User: What surface of the target does this minibinder cover? The target is a DUF3783 domain-containing protein from Eubacteriales.

Target: MAKVLLFQCENEREIRQILTPMKIQAVSVPKTKFHMTLKELEREDDEEGYFGGAYPEGSMIVMCDFTEKQLDRLLMDFRNRNVKIDYKMVMTATNASWDVLHVYFEAQREKMMYEMAQRDRKRF

Starting binder: MSVREFKRELEELFSSSDSRVGQAQFDEVRELLRELREDASDEEIRRVVYAVVEHLEELLEEPDDQELAVKYFEAFQIVFQFVRSWLRSN

A model of the two together, with the target as the first chain:
């Protein structure tokens, strides 16, 4: 069933207020679990870990097992209520095996590549 | 952030690690950065950034240990900040 993993979201209550009527479970992921993979976090596995460096900046959600209709509705509701989330990711077969650092890396890389491509378009 | 400051921040990060495996991987990044001059063109900046990011992505997929994984991610944060600054300056 559909599930949302929440990472460093200051506005969790606003997010949960949208998810609850949709009957979508929200799981808050503490920084102490950032060594775990998305698949392990979806299963709510409990593992010891320490993350001794700088934590990634920005709020992130990972949407698991969403239908297209659920995705469209969630994104619309975020826009209508002005809910701010820096990175909105979908769990896939590929990224399910990535730990949280790798997921943040990919989210930030995608944003950077998009912005670099937009700069190139403006120069034409 | 200037190209000189960018290189300096990365070198400070790399120098903080005692790992021989990590230093070999950081040497690869140092080589890529040698080609980046203070007066580098937009194309040269883009090429070096893509190469560094690709290298860091490979390292993050199978890190030797957690401390190195964190260092690789911190290196990427410096790259990300540099790119954001470069995009805003133009």
């Amino acid at each position: 069933m559909a599930k949302v993993l929440l990472f460093q979201c200051e506005n969790e209550r606003e997010i949960r207020q949208i998810l609850t009527p949709m009957k979508i479970q929200a799981v808050s992921v503490p920084k102490t679990k950032f060594h775990m993979t998305l698949k392990e976090l979806e299963r709510e596995d409990d593992e010891e870990g320490y993350f001794g460096g700088a934590y990634p900046e920005g709020s992130m959600i990972v949407m698991c097992d969403f239908t297209e209709k659920q995705l469209d509705r969630l994104l619309m509701d975020f826009r209508n209520r002005n809910v701010k989330i820096d990175y909105k990711m979908v769990m896939t077969a590929t990224n399910a095996s990535w730990d949280v650092l790798h997921v943040y890396f990919e989210a930030q890389r995608e944003k950077m590549m998009y912005e670099m491509a937009q700069r190139d378009r403006k120069r034409f | 952030m200037s190209v000189r400051e960018f290189k300096r921040e990365l070198e400070e990060l790399f120098s903080s690690s005692d790992s021989r495996v990590g230093q070999a991987q950081f040497d690869e990044v140092r080589e890529l950065l040698r080609e980046l001059r203070e007066d580098a063109s937009d194309e040269e900046i883009r090429r070096v950034v893509y190469a560094v990011v690709e290298h860091l992505e490979e390292l993050l997929e199978e890190p030797d240990d957690q401390e190195l994984a964190v260092k690789y991610f911190e290196a990427f944060q410096i790259v990300f900040q540099f790119v954001r600054s470069w995009l805003r300056s133009n």

Expert: The binder's third and fourth helices cover a target helix bearing Phe105, Met112 and Met116, plus a loop around Ala54. All structures and binding outcomes here are computed, not measured. Replacements name binder residues; their contact partners are the target's.

User: Does E74Q/Q77L/R84N improve recognition? Glu74 hydrogen-bonds to Ala54's backbone and Gln77 to Gln108, while Arg84 has no stable partner.

Expert: No, predicted recognition worsens. Gln74 bonds to Gly52's backbone instead, Leu77 rests on Ala54, and Asn84 grazes Glu115. Losing both original hydrogen bonds may be the cost.

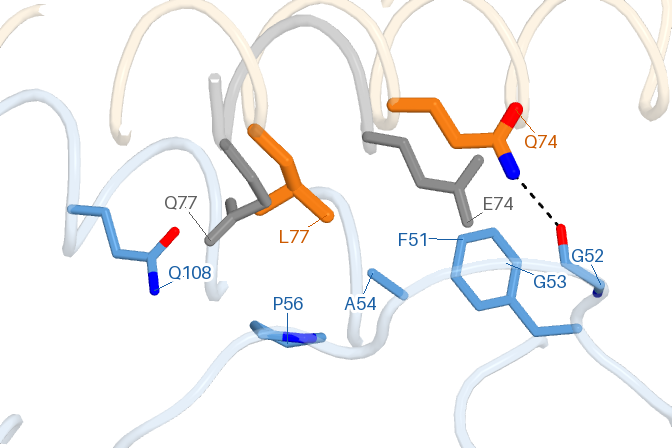
E74Q/Q77L near target Gly52, Ala54 and Gln108, with old side chains gray, new ones orange and target residues blue. These views use one predicted model apiece and draw its polar contacts as dashes; only those that persist from model to model count as bonds in the text.

User: Weaker or stronger with Y50F/F76I? Tyr50 lies against Met113 and Met116, and Phe76 against Phe105, Gln108 and Arg109.

Expert: Much weaker, by prediction. No reliable complex emerges, so contacts cannot show which replacement is responsible.

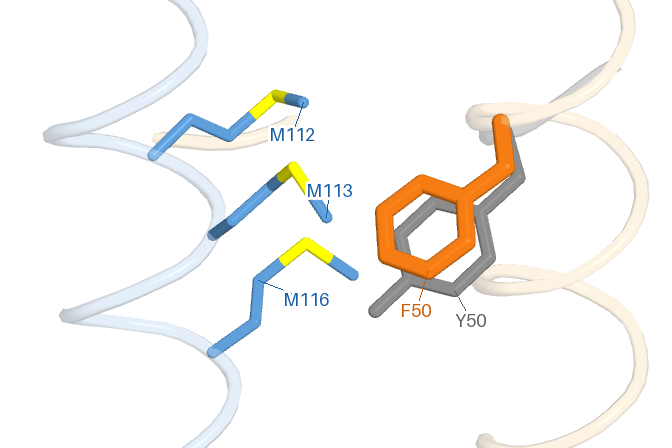
Y50F beside target Met113 and Met116.

User: What do you anticipate from E57A/F73L/F76E? Glu57 and Phe76 both touch Phe105, and Phe73 nestles among Pro56, Leu101, Tyr104 and Phe105.

Expert: A predicted decline. All three still touch Phe105, and Glu76 bonds to Arg109's backbone, but Leu73 misses Pro56 and Tyr104. Leucine may underfill that hydrophobic pocket.

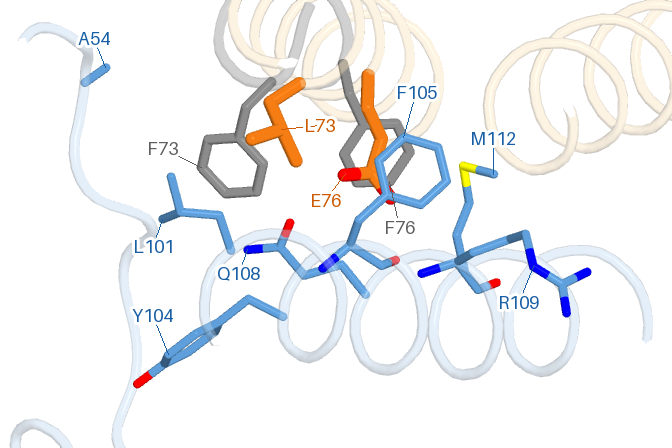
F73L/F76E near target Leu101, Tyr104, Phe105 and Arg109.

User: What would you expect from E57S/Q77M? Glu57 sits near the like-charged Glu106, and Gln77 bonds to Gln108.

Expert: Expect weaker binding, likely. Ser57 keeps touching Phe105, but Met77 only brushes Gln108. The lost hydrogen bond may outweigh any relief from repulsion.

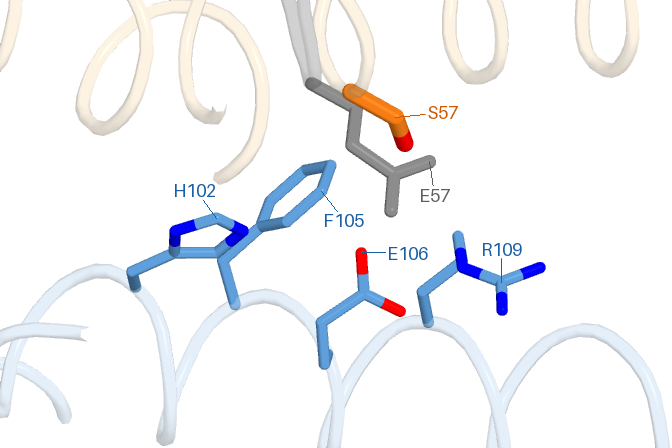
E57S near target Phe105 and Glu106.

User: How does binding shift with V53D/E61Q/F80T? Val53 touches Phe105 and Arg109, Glu61 touches His102, and Phe80 covers Gln108 and Met112.

Expert: It shifts downward in the prediction. Asp53 pairs with Arg109 and meets Met113 but leaves Phe105, Gln61 loses His102, and Thr80 hardly reaches Met112. One salt bridge apparently cannot repay the lost packing.

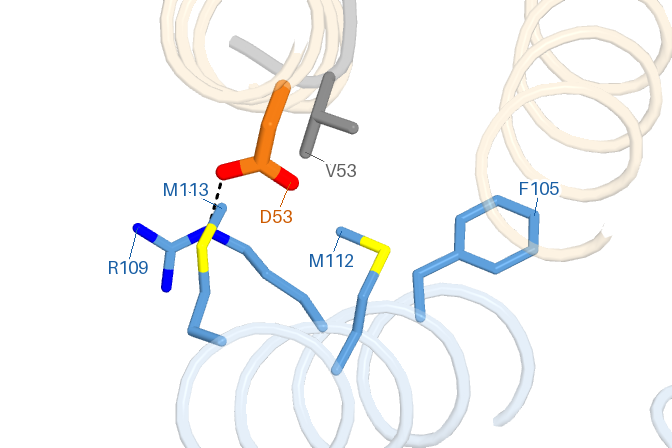
V53D near target Phe105, Arg109 and Met113.

User: Pick the word for Y50W/Q66L/F73M: stronger or weaker? Tyr50 spans two methionines, Gln66 skims the target's Tyr50 and Phe51, and Phe73 fills its pocket.

Expert: Predicted weaker, by a wide margin. Trp50 loses Met113, Leu66 makes little contact, and Met73 loses Leu101 and Tyr104. Flexible methionine may substitute poorly for a flat ring.

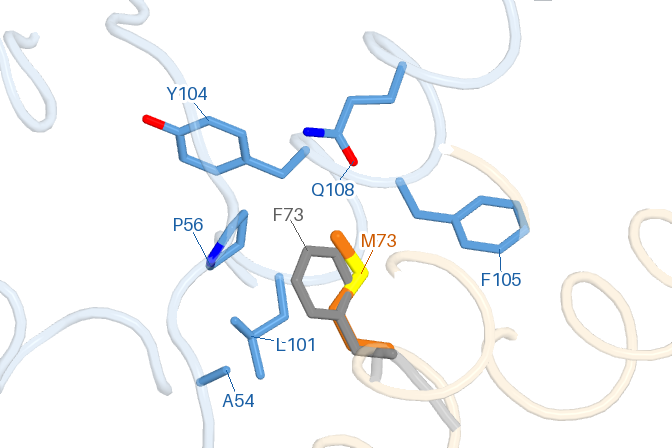
F73M near target Pro56, Leu101, Tyr104 and Phe105.

User: Does Q66I/E74V/L87K improve recognition? Gln66 is peripheral, Glu74 bonds to Ala54, and Leu87 lies against Glu115, Met116 and Arg119.

Expert: No, predicted recognition worsens sharply, with no dependable binding arrangement. Valine's side chain cannot hydrogen-bond and lysine might repel Arg119, but these are guesses.

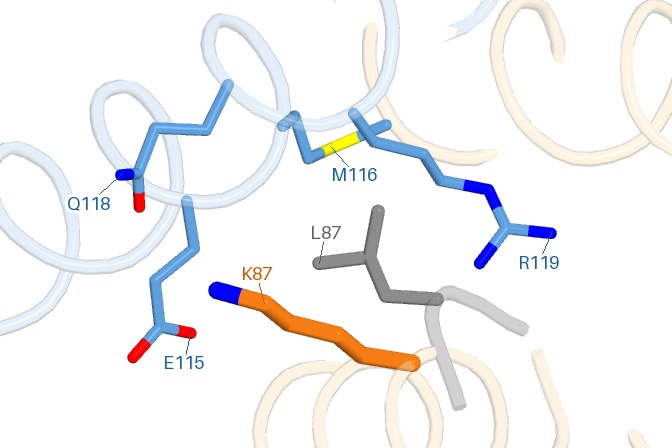
L87K near target Glu115, Met116 and Arg119.

User: Weaker or stronger with R46Q/E57Q/F80T? Arg46 touches Met116 and pairs with Asp120, Glu57 neighbours Glu106, and Phe80 covers Gln108 and Met112.

Expert: Neither, by prediction. Gln46 hydrogen-bonds to Asp120, Gln57 to Glu106, and Thr80 touches Met112. Relieved repulsion may offset lost salt bridges and packing. The starting binder remains the best design so far.

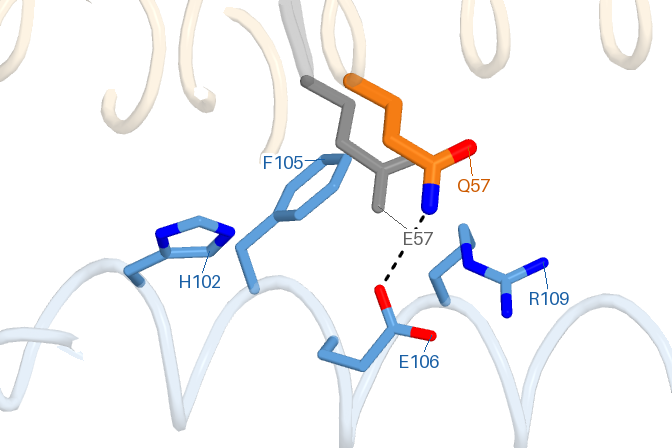
E57Q near target Phe105, Glu106 and Arg109.

User: What do you anticipate from L60E/E61Q? Leu60 rests on Phe105, and Glu61 on His102.

Expert: A steep predicted decline, without a credible complex. Burying a carboxylate against Phe105 could be costly, though Gln61 may contribute.

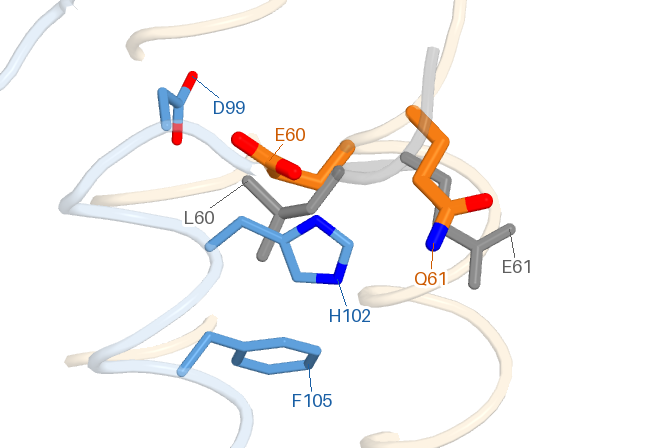
L60E/E61Q near target His102 and Phe105.

User: What would you expect from R46E/E57Q/A69R? Arg46 pairs with Asp120, Glu57 neighbours Glu106, and Ala69 has no stable partner.

Expert: Expect stronger binding, probably. Arg69 forms a salt bridge with Asp99, Gln57 bonds to Glu106, and the binder's Arg84 pairs with the target's Glu57. These gains plausibly outweigh placing Glu46 near the like-charged Asp120. This candidate becomes the best design so far.

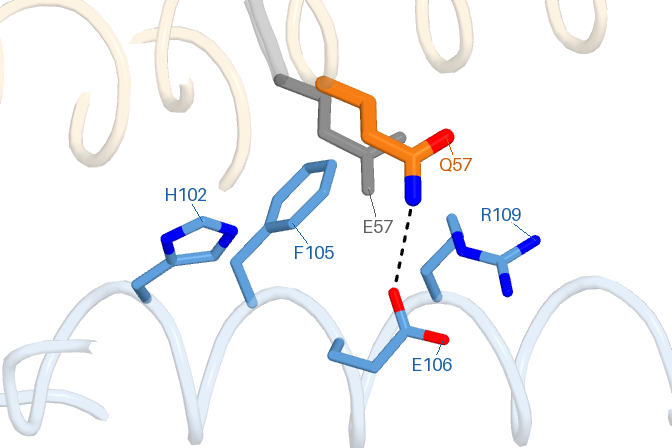
E57Q beside target Phe105 and Glu106.

User: How does binding shift with A51G/F80L? Ala51 has no lasting contact, and Phe80 covers Gln108 and Met112.

Expert: It shifts upward in the prediction, and both replacements carry forward. Leu80 keeps the same partners and Gly51 gains none, so the contacts leave the improvement unexplained.

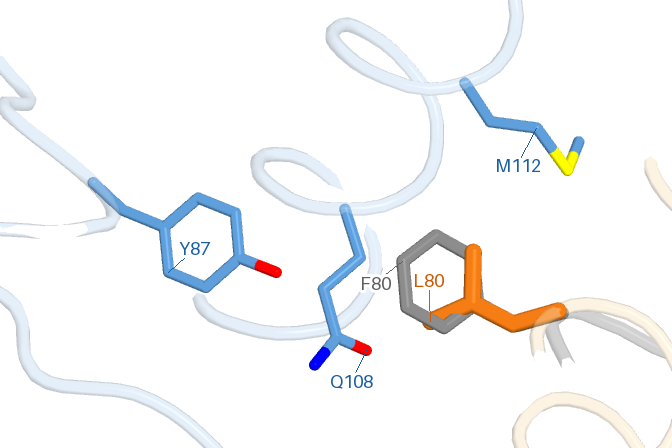
F80L near target Gln108 and Met112.

User: Pick the word for V53F/L80I: stronger or weaker? Val53 now touches Phe105, Arg109 and Met112, and Leu80 touches Gln108 and Met112.

Expert: Far weaker, as modelled. Phe53 trades Phe105 for Met113, and Ile80 loses Met112. The ring may be too bulky, or isoleucine may branch in the wrong place.

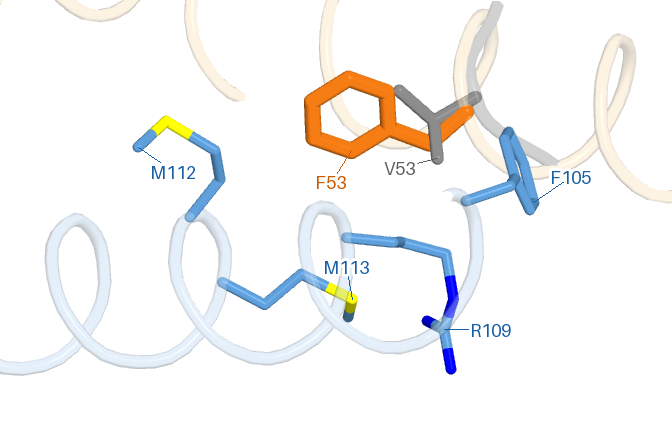
V53F near target Phe105, Arg109, Met112 and Met113.

User: Does F76M/L87F improve recognition? Phe76 touches Phe105, Gln108 and Arg109, while Leu87 touches Glu115, Met116 and Arg119.

Expert: No, predicted recognition worsens greatly. Met76 loses Gln108, and although Phe87 keeps leucine's partners, the binder's Val83 leaves Met116. The larger ring may disturb nearby packing.

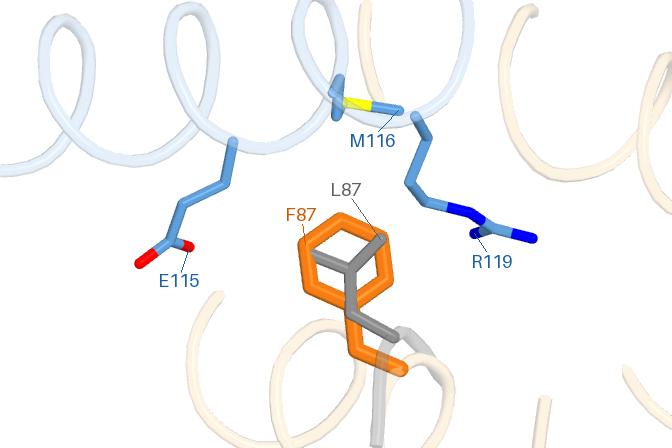
L87F near target Glu115, Met116 and Arg119.

User: Weaker or stronger with Y50I/L60F/N90S? Tyr50 spans Met113 and Met116, Leu60 touches Phe105, and Asn90's backbone bonds to Arg119 and Arg123.

Expert: Stronger, by prediction, making this the best design so far. Ile50 keeps both methionines and Ser90 bonds to Arg119. Phe60 reaches Leu101, His102 and Phe105, while the binder's Glu61 gains a hydrogen bond to His102. The ring's broader coverage plausibly helps.

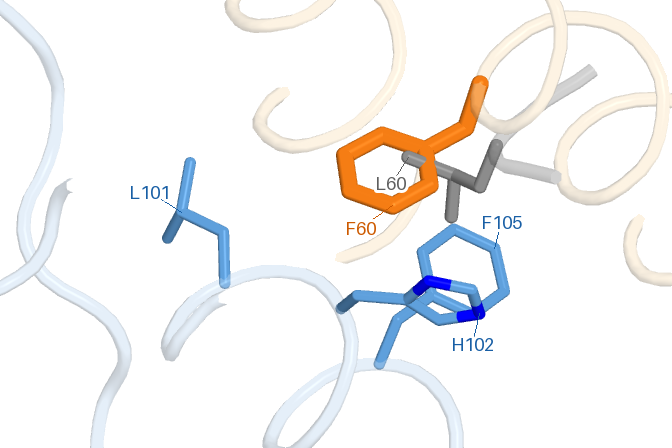
L60F near target Leu101, His102 and Phe105.

User: What do you anticipate from Q23A/K71V? Neither residue steadily touches the target.

Expert: Essentially no predicted change, so neither is kept. The new side chains also stay clear, although the binder's Asp42 regains a salt bridge with Arg123.

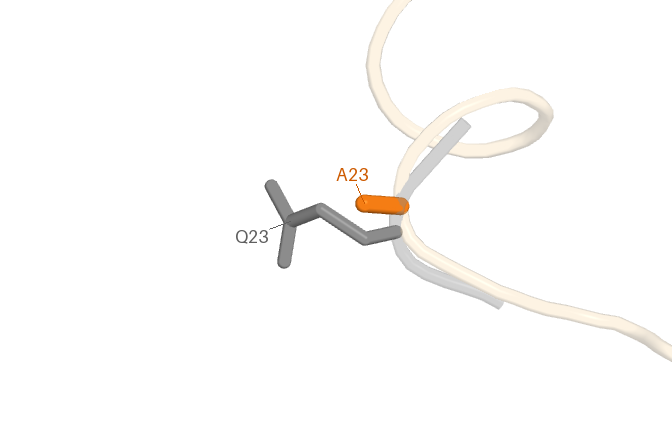
Q23A, with no target residue close enough to draw.

User: What would you expect from S2T/R4K? Both sit near the binder's amino terminus, without target partners.

Expert: Expect roughly unchanged binding. Both remain out of contact, and the binder's Asp42 again pairs with Arg123 to no evident benefit. Neither is kept.

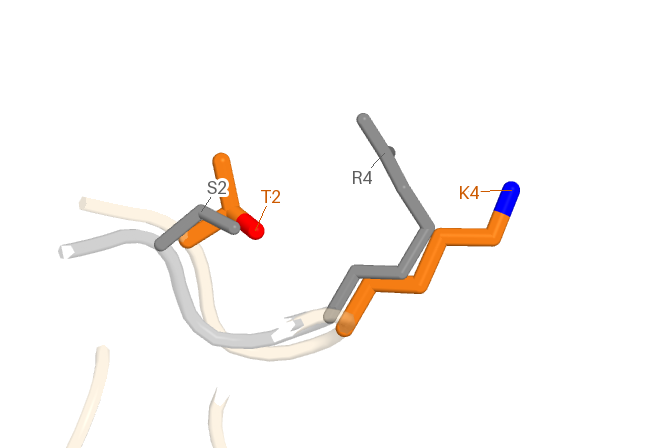
S2T/R4K, with no target residue close enough to draw.

User: How does binding shift with E46I/F76E? Glu46 touches Met116 near Asp120, and Phe76 meets Phe105, Gln108 and Arg109.

Expert: Predicted binding barely shifts, and neither is kept. Ile46 touches Asp120, while Glu76 lies against Phe105 and Met112. Removing repulsion may balance losing the ring, or position 76 may simply tolerate glutamate.

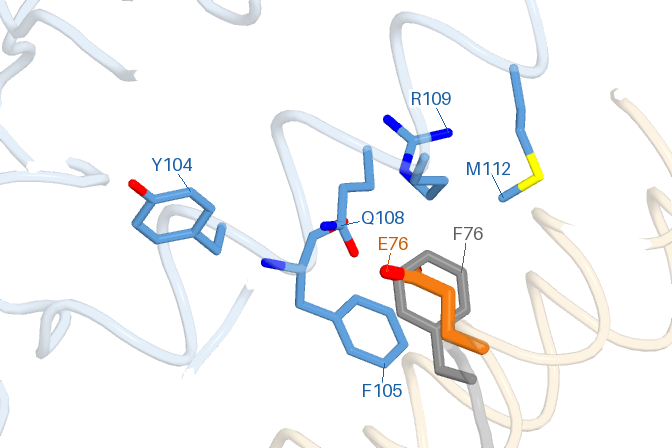
F76E near target Phe105, Arg109 and Met112.

User: Pick the word for D27A/E43D/R84E: stronger or weaker? Only Arg84 has partners, the target's Glu57 and Tyr87.

Expert: Neither; predicted binding is about equal, and none is kept. The new residues make no lasting contacts, suggesting that Arg84's salt bridge and hydrogen bond are dispensable.

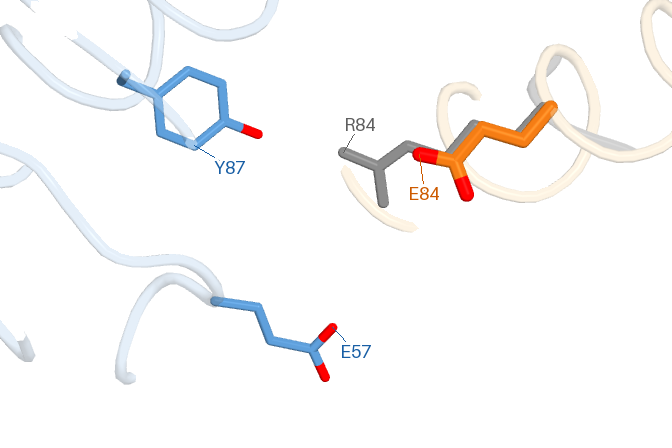
R84E near target Glu57 and Tyr87.

User: Does R20I/E43D/F60L improve recognition? Arg20 and Glu43 lack stable partners, while Phe60 covers Leu101, His102 and Phe105.

Expert: No, predicted recognition worsens. Ile20 touches nothing and Asp43 pairs with Arg123, but Leu60 retains only Phe105, and the binder's Glu61 loses its bond to His102. Since E43D was tolerated in the previous candidate, losing the ring is the likeliest cause.

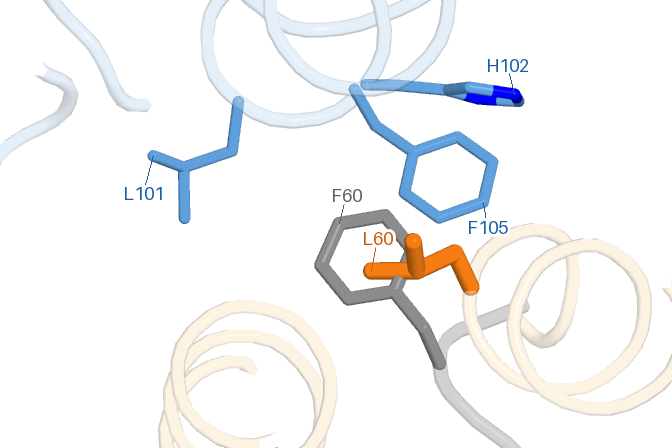
F60L near target Leu101, His102 and Phe105.

User: Which design is best overall?

Expert: The one carrying R46E/Y50I/A51G/E57Q/L60F/A69R/F80L/N90S, predicted to bind far better than the start, with a confidently modelled interface.

Final binder: MSVREFKRELEELFSSSDSRVGQAQFDEVRELLRELREDASDEEIERVVIGVVEHLQELFEEPDDQELRVKYFEAFQIVLQFVRSWLRSS

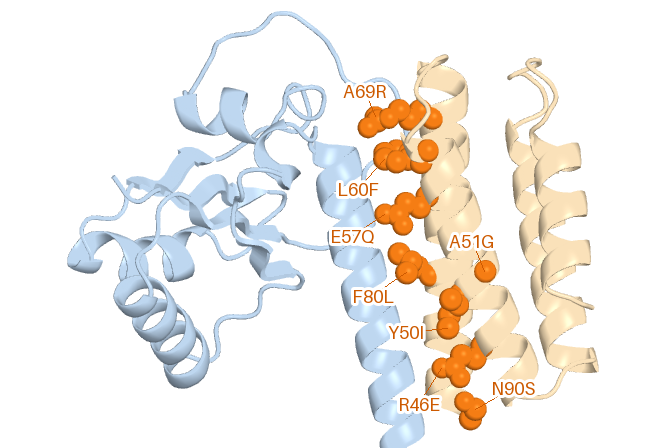
The final complex, with the target pale blue, the binder pale orange and side chains that differ from the start as orange spheres.

User: What does this target want from a binder?

Expert: The predictions favor hydrophobic coverage of its helix. That means phenylalanine at binder positions 60 and 73, around the target's Leu101 and Phe105, and aliphatic side chains along its methionines: Ile50, Val53, Leu80 and Leu87. The binder's Phe76 also covers Phe105, though it appears replaceable in some settings.

Around that core, they favor polar binder residues matched to target partners: Gln57 with Glu106, Glu61 with His102, Arg69 with Asp99, Glu74 with Ala54's backbone and Gln77 with Gln108. Salt bridges from binder positions 42 and 84 seem to matter little.

They disfavor acids at binder positions 53 and 60, rings at 53 and 87, giving up the ring at 73, and losing the hydrogen bonds from 74 and 77. Because every candidate combines replacements, each single-position preference remains an inference.